# Mutating a minibinder against a bacterial YbjN domain-containing protein

Target, a bacterial YbjN domain-containing protein: MSVFEAVTNFFKQDNWHIEKHEDETAFYTNFGGEHGQWRCYGETRESPAQFVFYSLCPIHIPELKRQDISEFLTRANFDLVIGNFEFDLEDGEIRFKTSIDVEGSHLDFNLIKRLVYTNAVMMDQYLPGITAVAYGAVTPLEAIAKIENEV

Starting binder: SLTIFEQIKEFLEEYGDDDDDIEDLFKKSGLDIDTIANILEKLYYAFEFIEDDDDADERKEAVLEALKEELGDEVGELYFKVLKKIYKLLKKR

Predicted starting complex, target first:
């Protein structure tokens, strides 16, 4: 079973609607969390055997707020165990990435599930802070404190 | 059940002809309902994030100023006025 087949079989069994690319290396899907909805992007490679998943933040950050958002995302990333935020300073795109290299091993259903749901849960958890910082309601430090101290 | 985005769209459709701020927002922004609802949804979650803060009113006023800086005084203020109406309605549900 290819990496692409293993990954897309997970989404099928877990009842996600996916839109596959014709070259069978990538796909789009959507996630609805507690704080919004966003598009997700998955990409696989067969040699080396790799899976990368992205939650795509539903807003692009205006230029005037990109320094504040950079601080917010840097603070968020520091303590994350799995995955990280990526920020394109050129266009204001934020995404959360999880990935794994399984060359020489197996990418089973539970590994895929963990990579996907950890990703979606992290975007959902931080999205209110992203929007509050982007709209000037809080400082990056205040937003991080609220998100990470609620647990 | 309906998402916050869908509830915002229903509100804009229902009151679009009867509320001066909503009519002015559509007219002066020149944006379609999906675009306006998308912006309002994100602002809704920003309000929700700060709602329980002791200084929530001051933080909400900061949102107004950010909207004015981004969208101009008139359109930014219209978004804020409409947001306040929507937030009050949907928080009661």

Every structure and outcome here is a computed view of the interface, and none comes from a laboratory measurement.

## Round 1: F49T and A66M

F49, on the binder's helix 3, nestles among target P128, G129, A132, A143, K146 and I147, while A66 on helix 4 rests against target Y135. The predicted effect of F49T and A66M on binding is strongly negative. The variant has no reliable placement on the target. Threonine may be too small to replace the ring, or methionine may crowd Y135. The starting design remains the incumbent.

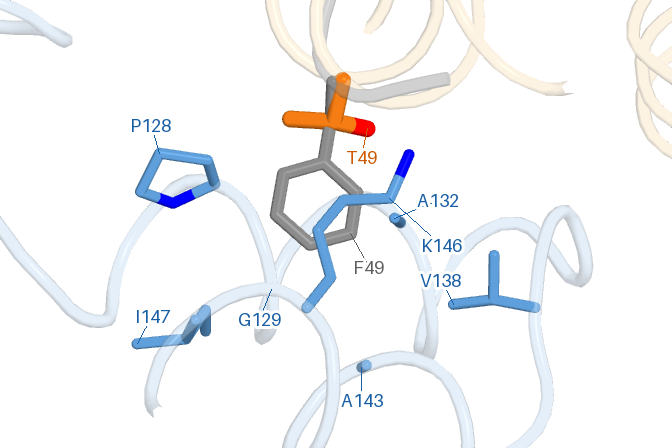
F49T overlaid on the earlier pose near target P128, A132 and I147, with the old side chain gray, the new one orange and target residues blue. In every panel, a dashed line is a polar contact in that particular model; only those that persist from model to model count as bonds in the text.

## Round 2: F49V, I50Q and R59S

Beside the binder's F49, I50 touches target A137. Binder R59, on helix 4, lies against target A137 and V138, hydrogen bonds to the A137 backbone and forms a salt bridge with E142. Placed in the incumbent, the three mutations shift predicted binding very unfavorably. No convincing complex emerges, perhaps because hydrophobic surface and a charge pair disappear together.

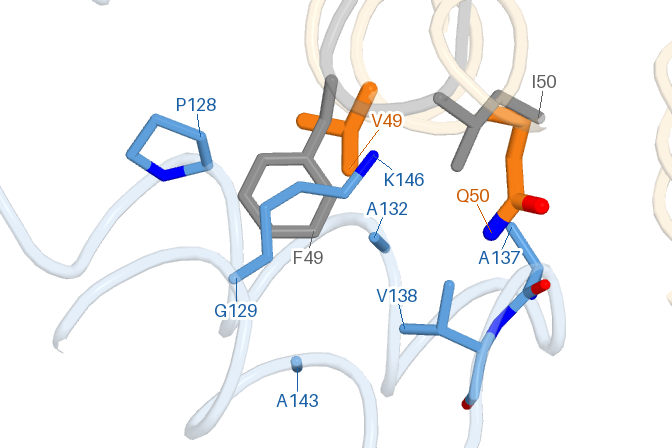
F49V and I50Q overlaid on the earlier pose, near target A132, A137 and K146.

## Round 3: A46S, E48Q and A66F

On the binder's helix 3, A46 grazes target T131 and A132, and E48 grazes target H35. Binder A66 meets target Y135. With these mutations introduced, predicted affinity falls sharply. The binding geometry is uncertain. Phenylalanine could be too bulky beside Y135, but its effect cannot be separated from the others.

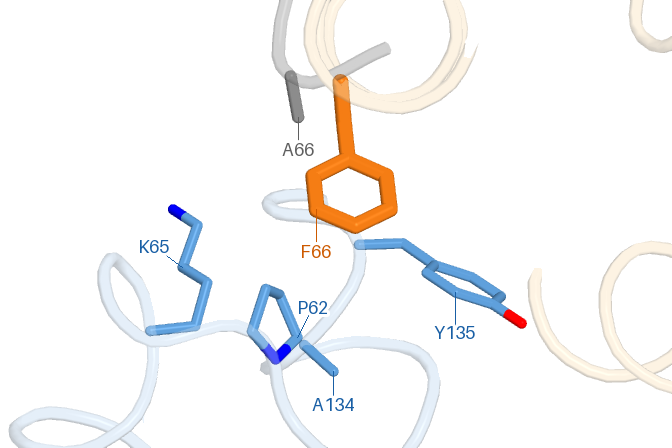
A66F near target P62, K65, A134 and Y135.

## Round 4: A46W, D53E and R59M

Binder A46 sits near target T131 and A132, while the binder's loop residue D53 and its R59 form salt bridges with target K146 and E142, respectively. The computed effect of the mutations on binding is severely negative. The model cannot settle on a pose. Tryptophan may not fit where alanine does, and methionine cannot supply arginine's charge.

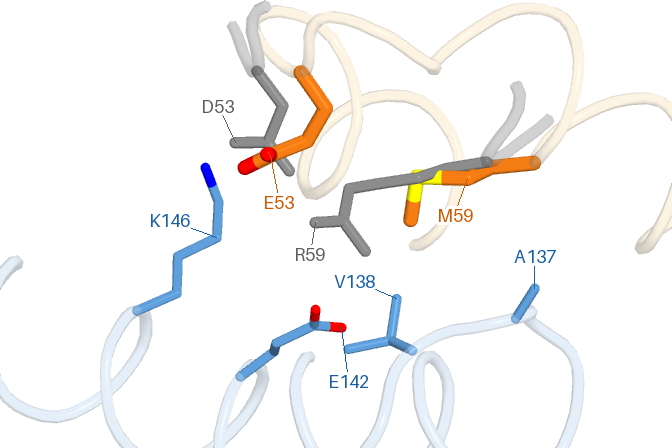
R59M and D53E with target A137, V138, E142 and K146.

## Round 5: F49R

Binder F49 occupies the largely nonpolar pocket bounded by target P128, A132, A143 and I147. Placed alone in the incumbent, F49R shifts modelled binding far in the unfavorable direction. No dependable pose remains. The likely cause is that a flexible, charged side chain substitutes poorly for an aromatic ring in these surroundings.

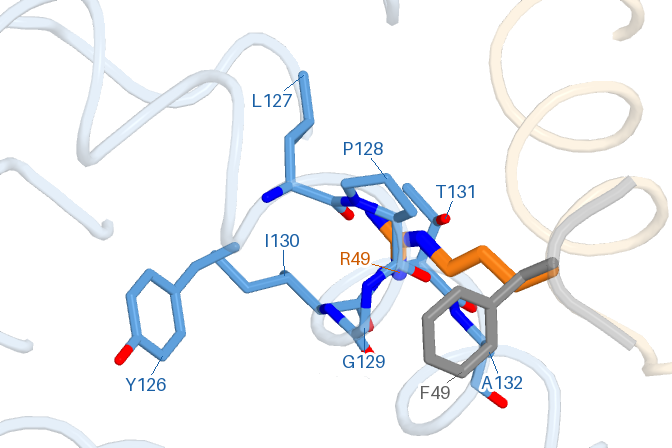
F49R overlaid on the earlier pose, beside target Y126 through A132.

## Round 6: I39E, D53G and R59I

Binder I39, on helix 3, brushes target Y135, and binder D53 and R59 pair with target K146 and E142. With the three mutations introduced, expected affinity drops steeply. The docking is too uncertain to read contacts from, but neither glycine nor isoleucine can form a salt bridge, which plausibly contributes.

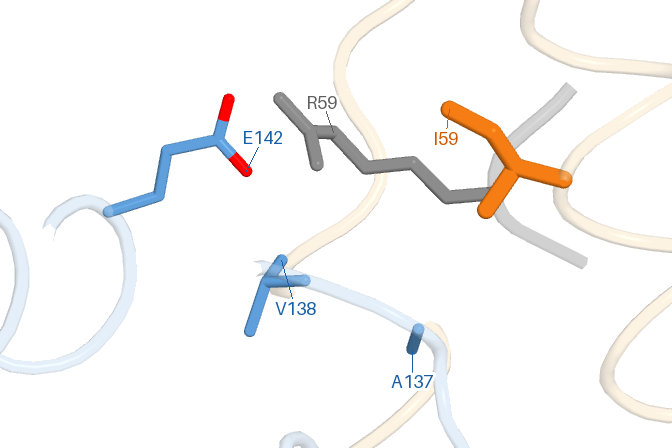
R59I with target A137, V138 and E142.

## Round 7: K42I and L43H

On the binder's helix 3, K42 lies against target P58 and I59, and L43 against target Y135. The predicted effect of this pair on binding is strongly negative. Again there is no trustworthy pose. Histidine may be too polar for leucine's place, or branched isoleucine may fit poorly where lysine extends.

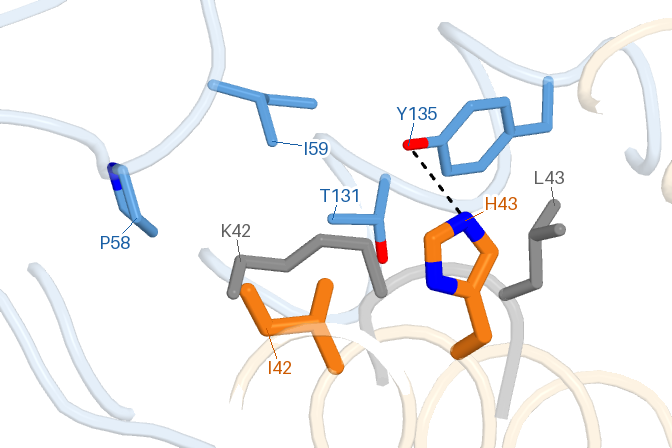
K42I and L43H with target P58, I59, T131 and Y135.

## Round 8: Y45F and R59K

Binder Y45, on helix 3, contacts target H35, and binder R59 engages target A137, V138 and E142. Placed in the incumbent, these mutations shift predicted binding favorably, and both are carried forward.

F45 still meets H35, so the hydroxyl looks dispensable. K59 keeps the packing and salt bridge but gives up the hydrogen bond to the A137 backbone. Elsewhere, binder F5, A46 and L67 gain contacts with target Q37, T131 and Y135, respectively. The binder may be seating more closely, though neither mutation can be credited alone.

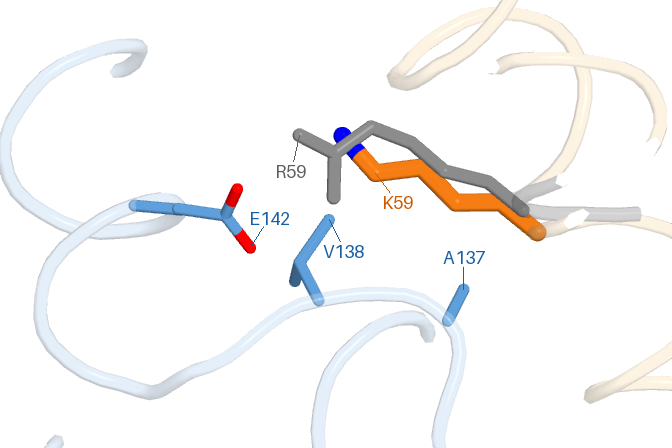
R59K with target A137, V138 and E142.

## Round 9: L43W, F49Q and I50L

Binder L43 touches target Y135, binder F49 fills its pocket, and binder I50 touches target A137. With these mutations introduced, computed affinity falls a long way, and the variant finds no clear placement. Losing the ring at 49 is a likely contributor, although the bulk of tryptophan may also matter.

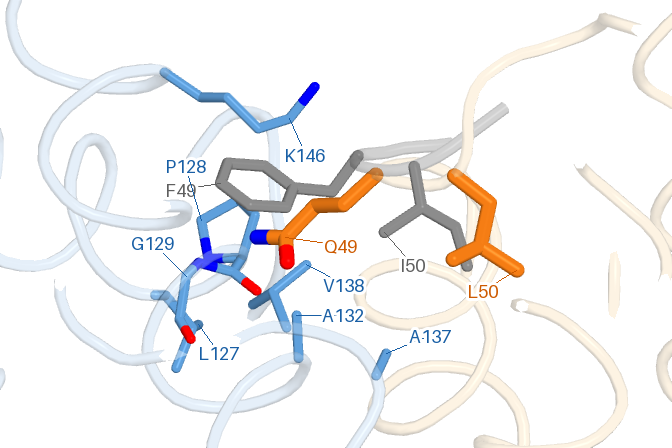
F49Q and I50L overlaid on the earlier pose, near target P128, A132, A137 and K146.

## Round 10: I39Y, K42Q and K88E

Binder K42 rests on target P58 and I59, whereas binder I39 and K88, the latter on helix 5, have no consistent target contact. The predicted effect of the mutations on binding is positive, and all three join the incumbent.

Y39 packs against target Y135 and hydrogen bonds to it. Q42 retains lysine's contacts, reaches target L127 and hydrogen bonds to target T131. Binder A46 and E70 also pick up target A132 and P62, respectively. E88 stays out of the interface, so the gain probably comes from position 39, 42 or both.

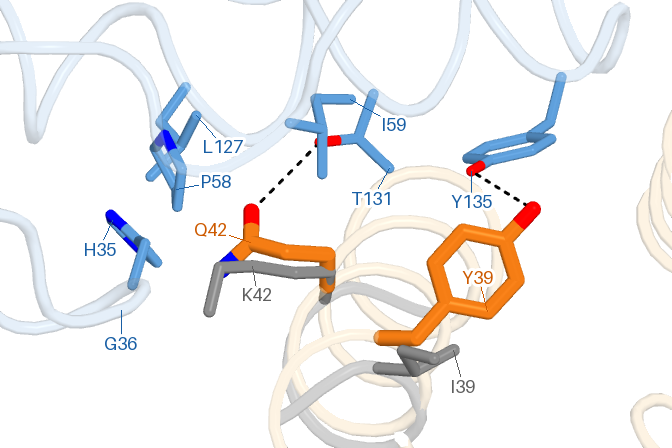
K42Q and I39Y with target P58, I59, L127, T131 and Y135.

## Round 11: K59M

Binder K59 runs along target A137 and V138 and pairs with E142. Placed in the incumbent, K59M shifts predicted binding unfavorably. Methionine loses the salt bridge and only skims target G136, A137 and V138. Since the two side chains are similar in size, the positive charge is probably what holds this one against the target.

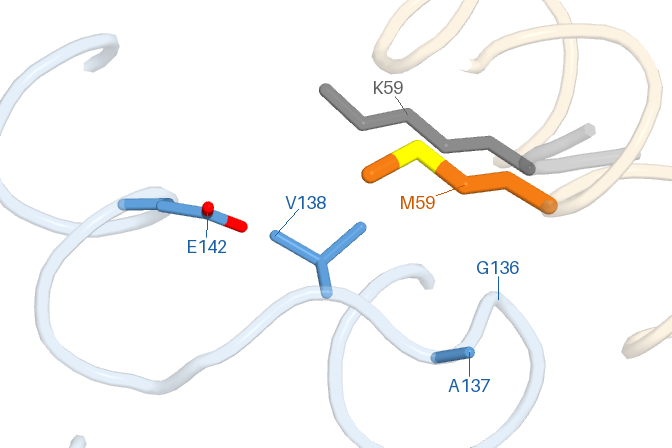
K59M with target G136, A137, V138 and E142.

## Round 12: L43F, A62S and V63L

The binder's L43 and helix 4 residue V63 both press on target Y135, while its A62 lightly touches target Y135 and G136. With these mutations introduced, modelled affinity falls sharply.

F43 and L63 still contact Y135, L63 also reaches target A137, and S62 remains peripheral. However, binder Q42 loses its packing with target P58 and L127 and its hydrogen bond to T131. Extra bulk around Y135 may lever helix 3 out of position.

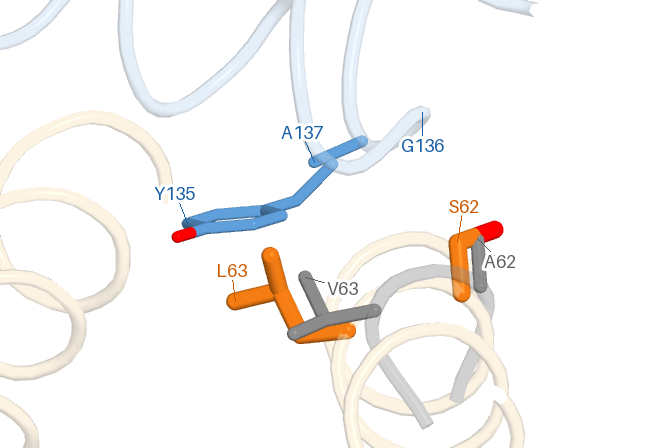
V63L and A62S with target Y135, G136 and A137.

## Round 13: F49R

Binder F49 still sits among target P128, G129, A132, A143, K146 and I147, now within a broader interface than in round 5. The predicted effect of F49R on binding is again strongly negative.

This time a pose is available: R49 forms a salt bridge with target E150 but loses the pocket contacts. Binder Y39 gains target I59, while binder A46 and I50 lose target A132 and A137. A new charge pair apparently cannot pay for the lost packing.

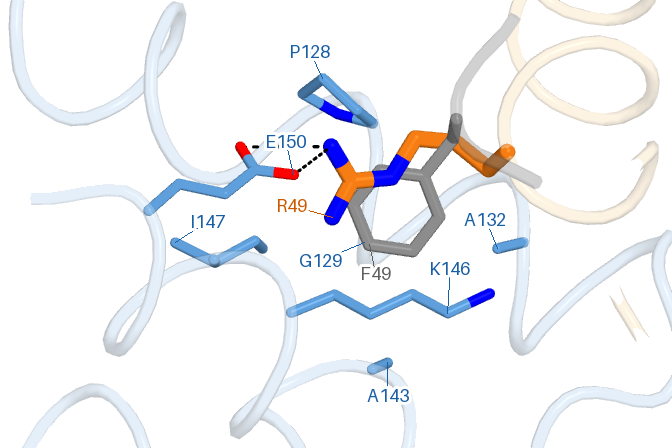
F49R with target P128, A132, A143, K146, I147 and E150.

## Round 14: N38T

Binder N38, on helix 3, makes only glancing contact with target Q37 and P58. Placed in the incumbent, N38T shifts computed binding favorably and is kept.

T38 packs against P58, whose nonpolar ring probably suits threonine's methyl group better than an amide. Binder Y39 gains contact with target I59 and a hydrogen bond to the H60 backbone, and binder Q42 trades its hydrogen bond with target T131 for packing.

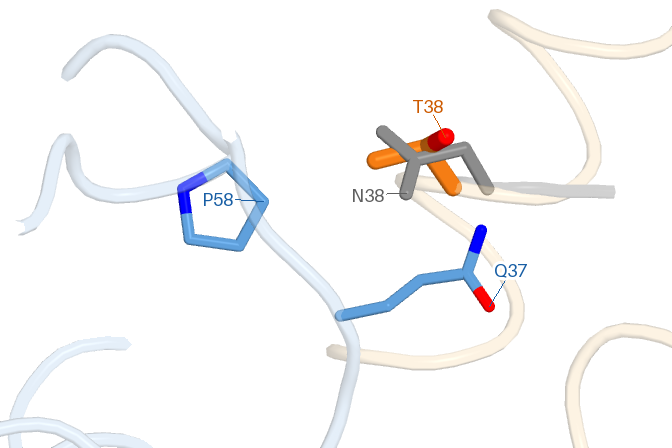
N38T with target Q37 and P58.

## Round 15: Y15G and A66S

Binder Y15, on helix 1, has no lasting target contact, and binder A66 rests on target Y135. With both mutations introduced, predicted affinity holds about steady, so the incumbent stays.

S66 keeps the packing and hydrogen bonds to target K65 and the Y135 backbone. Binder E69 gains a salt bridge to target K65, while binder F45 loses target E34. The new polar bonds may merely replace bonds to water.

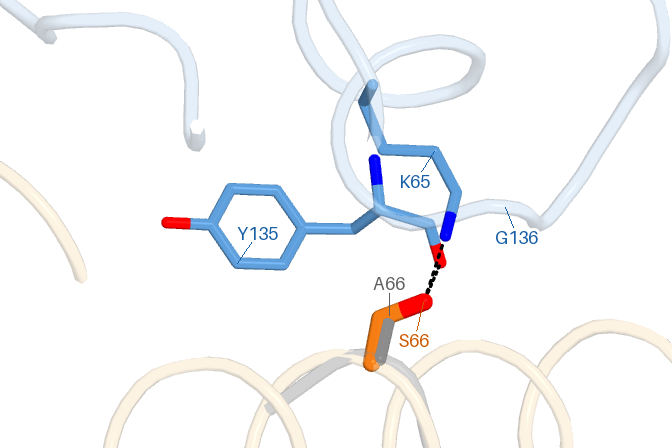
A66S with target K65, Y135 and G136.

## Round 16: K59V and E70D

Binder K59 contacts target A137, V138 and E142. Further along helix 4, E70 touches target P62 and Y135 and hydrogen bonds to the latter. The expected effect of the two mutations on binding is negative.

D70 preserves glutamate's contacts, but V59 reaches only target G136. Binder Q42, F45 and I50 lose target T131, E34 and A137, respectively, although binder E69 gains target L64. Given round 11, the missing salt bridge is the likeliest cause.

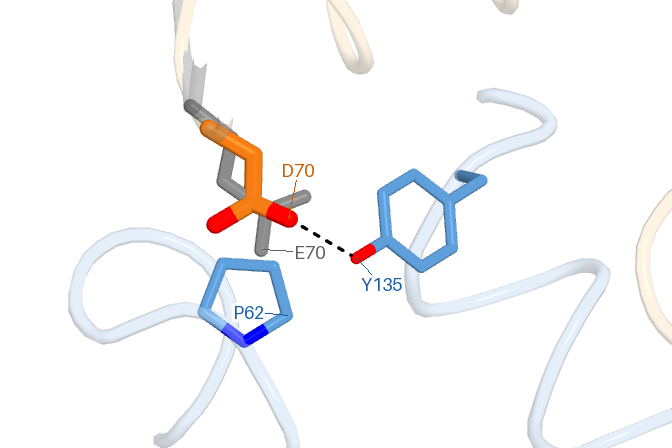
E70D with target P62 and Y135.

## Round 17: A66S

Binder A66 lies against target Y135. Placed alone in the incumbent, A66S leaves predicted binding about where it was and is not kept. Serine maintains the packing and adds a hydrogen bond to the Y135 backbone, while binder F45 loses target E34. A small hydroxyl seems tolerated here without net benefit.

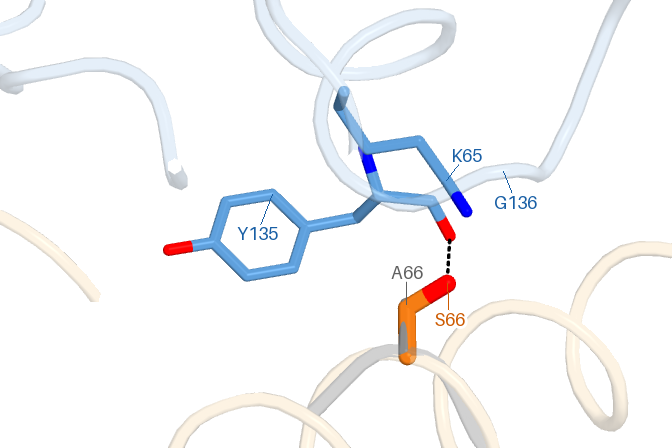
A66S beside target K65, Y135 and G136.

## Round 18: E10Q

Binder E10, on helix 1, makes no regular contact with the target. With E10Q introduced, computed affinity is essentially unchanged, and the incumbent stands. Q10 also stays clear of the target. Binder F45 again loses target E34 at no evident cost, suggesting that this contact is marginal.

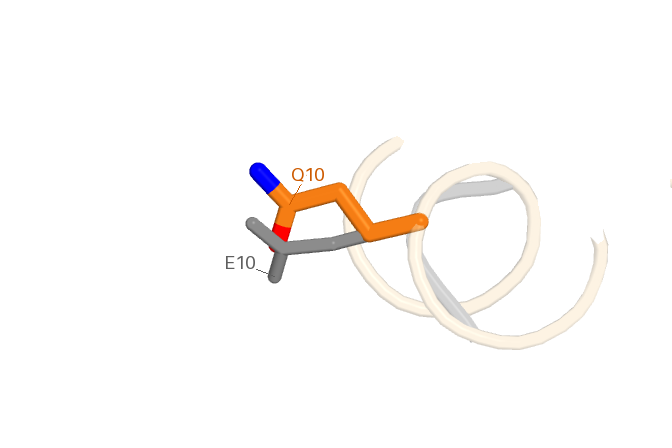
E10Q, with no target residue close enough to be drawn.

## The resulting design

The best design is the incumbent from round 14, carrying N38T, I39Y, K42Q, Y45F, R59K and K88E. It has a confidently modelled interface and is predicted to bind far better than the start.

Final binder: SLTIFEQIKEFLEEYGDDDDDIEDLFKKSGLDIDTIATYLEQLYFAFEFIEDDDDADEKKEAVLEALKEELGDEVGELYFKVLKKIYELLKKR

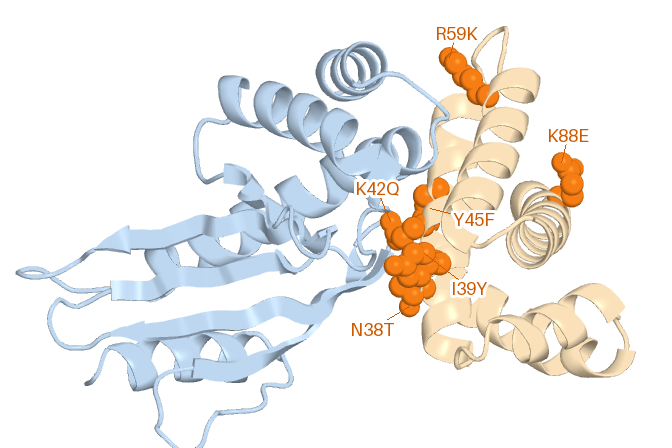
The whole final complex, with the target pale blue, the binder pale orange and side chains that differ from the start as orange spheres.

## What this target wants from a binder

The predictions favor an interface carried by binder helices 3 and 4, with phenylalanine at 49 in the pocket around target P128, A132 and I147. Arginine there is very costly, and threonine, valine and glutamine appear only in combinations that fare very poorly. They also favor a positive charge at binder 59, opposite target E142. Binder D53 pairs with target K146, though its contribution is never isolated.

Near target P58 to H60, predicted binding improves with uncharged side chains that can both pack and hydrogen bond: threonine at binder 38, and tyrosine at 39 together with glutamine at 42. An aromatic ring at binder 45 covers target H35. Around target T131, A132, Y135 and A137, the favored surface is the binder's aliphatic L43, A46, I50, V63, A66 and L67, edged by E70, with serine acceptable at 66.

The predictions argue against replacing the ring at binder 49 or removing the charge at 59. Less certainly, because those mutations come only in groups, they also argue against adding bulk at 43, 46, 63 or 66.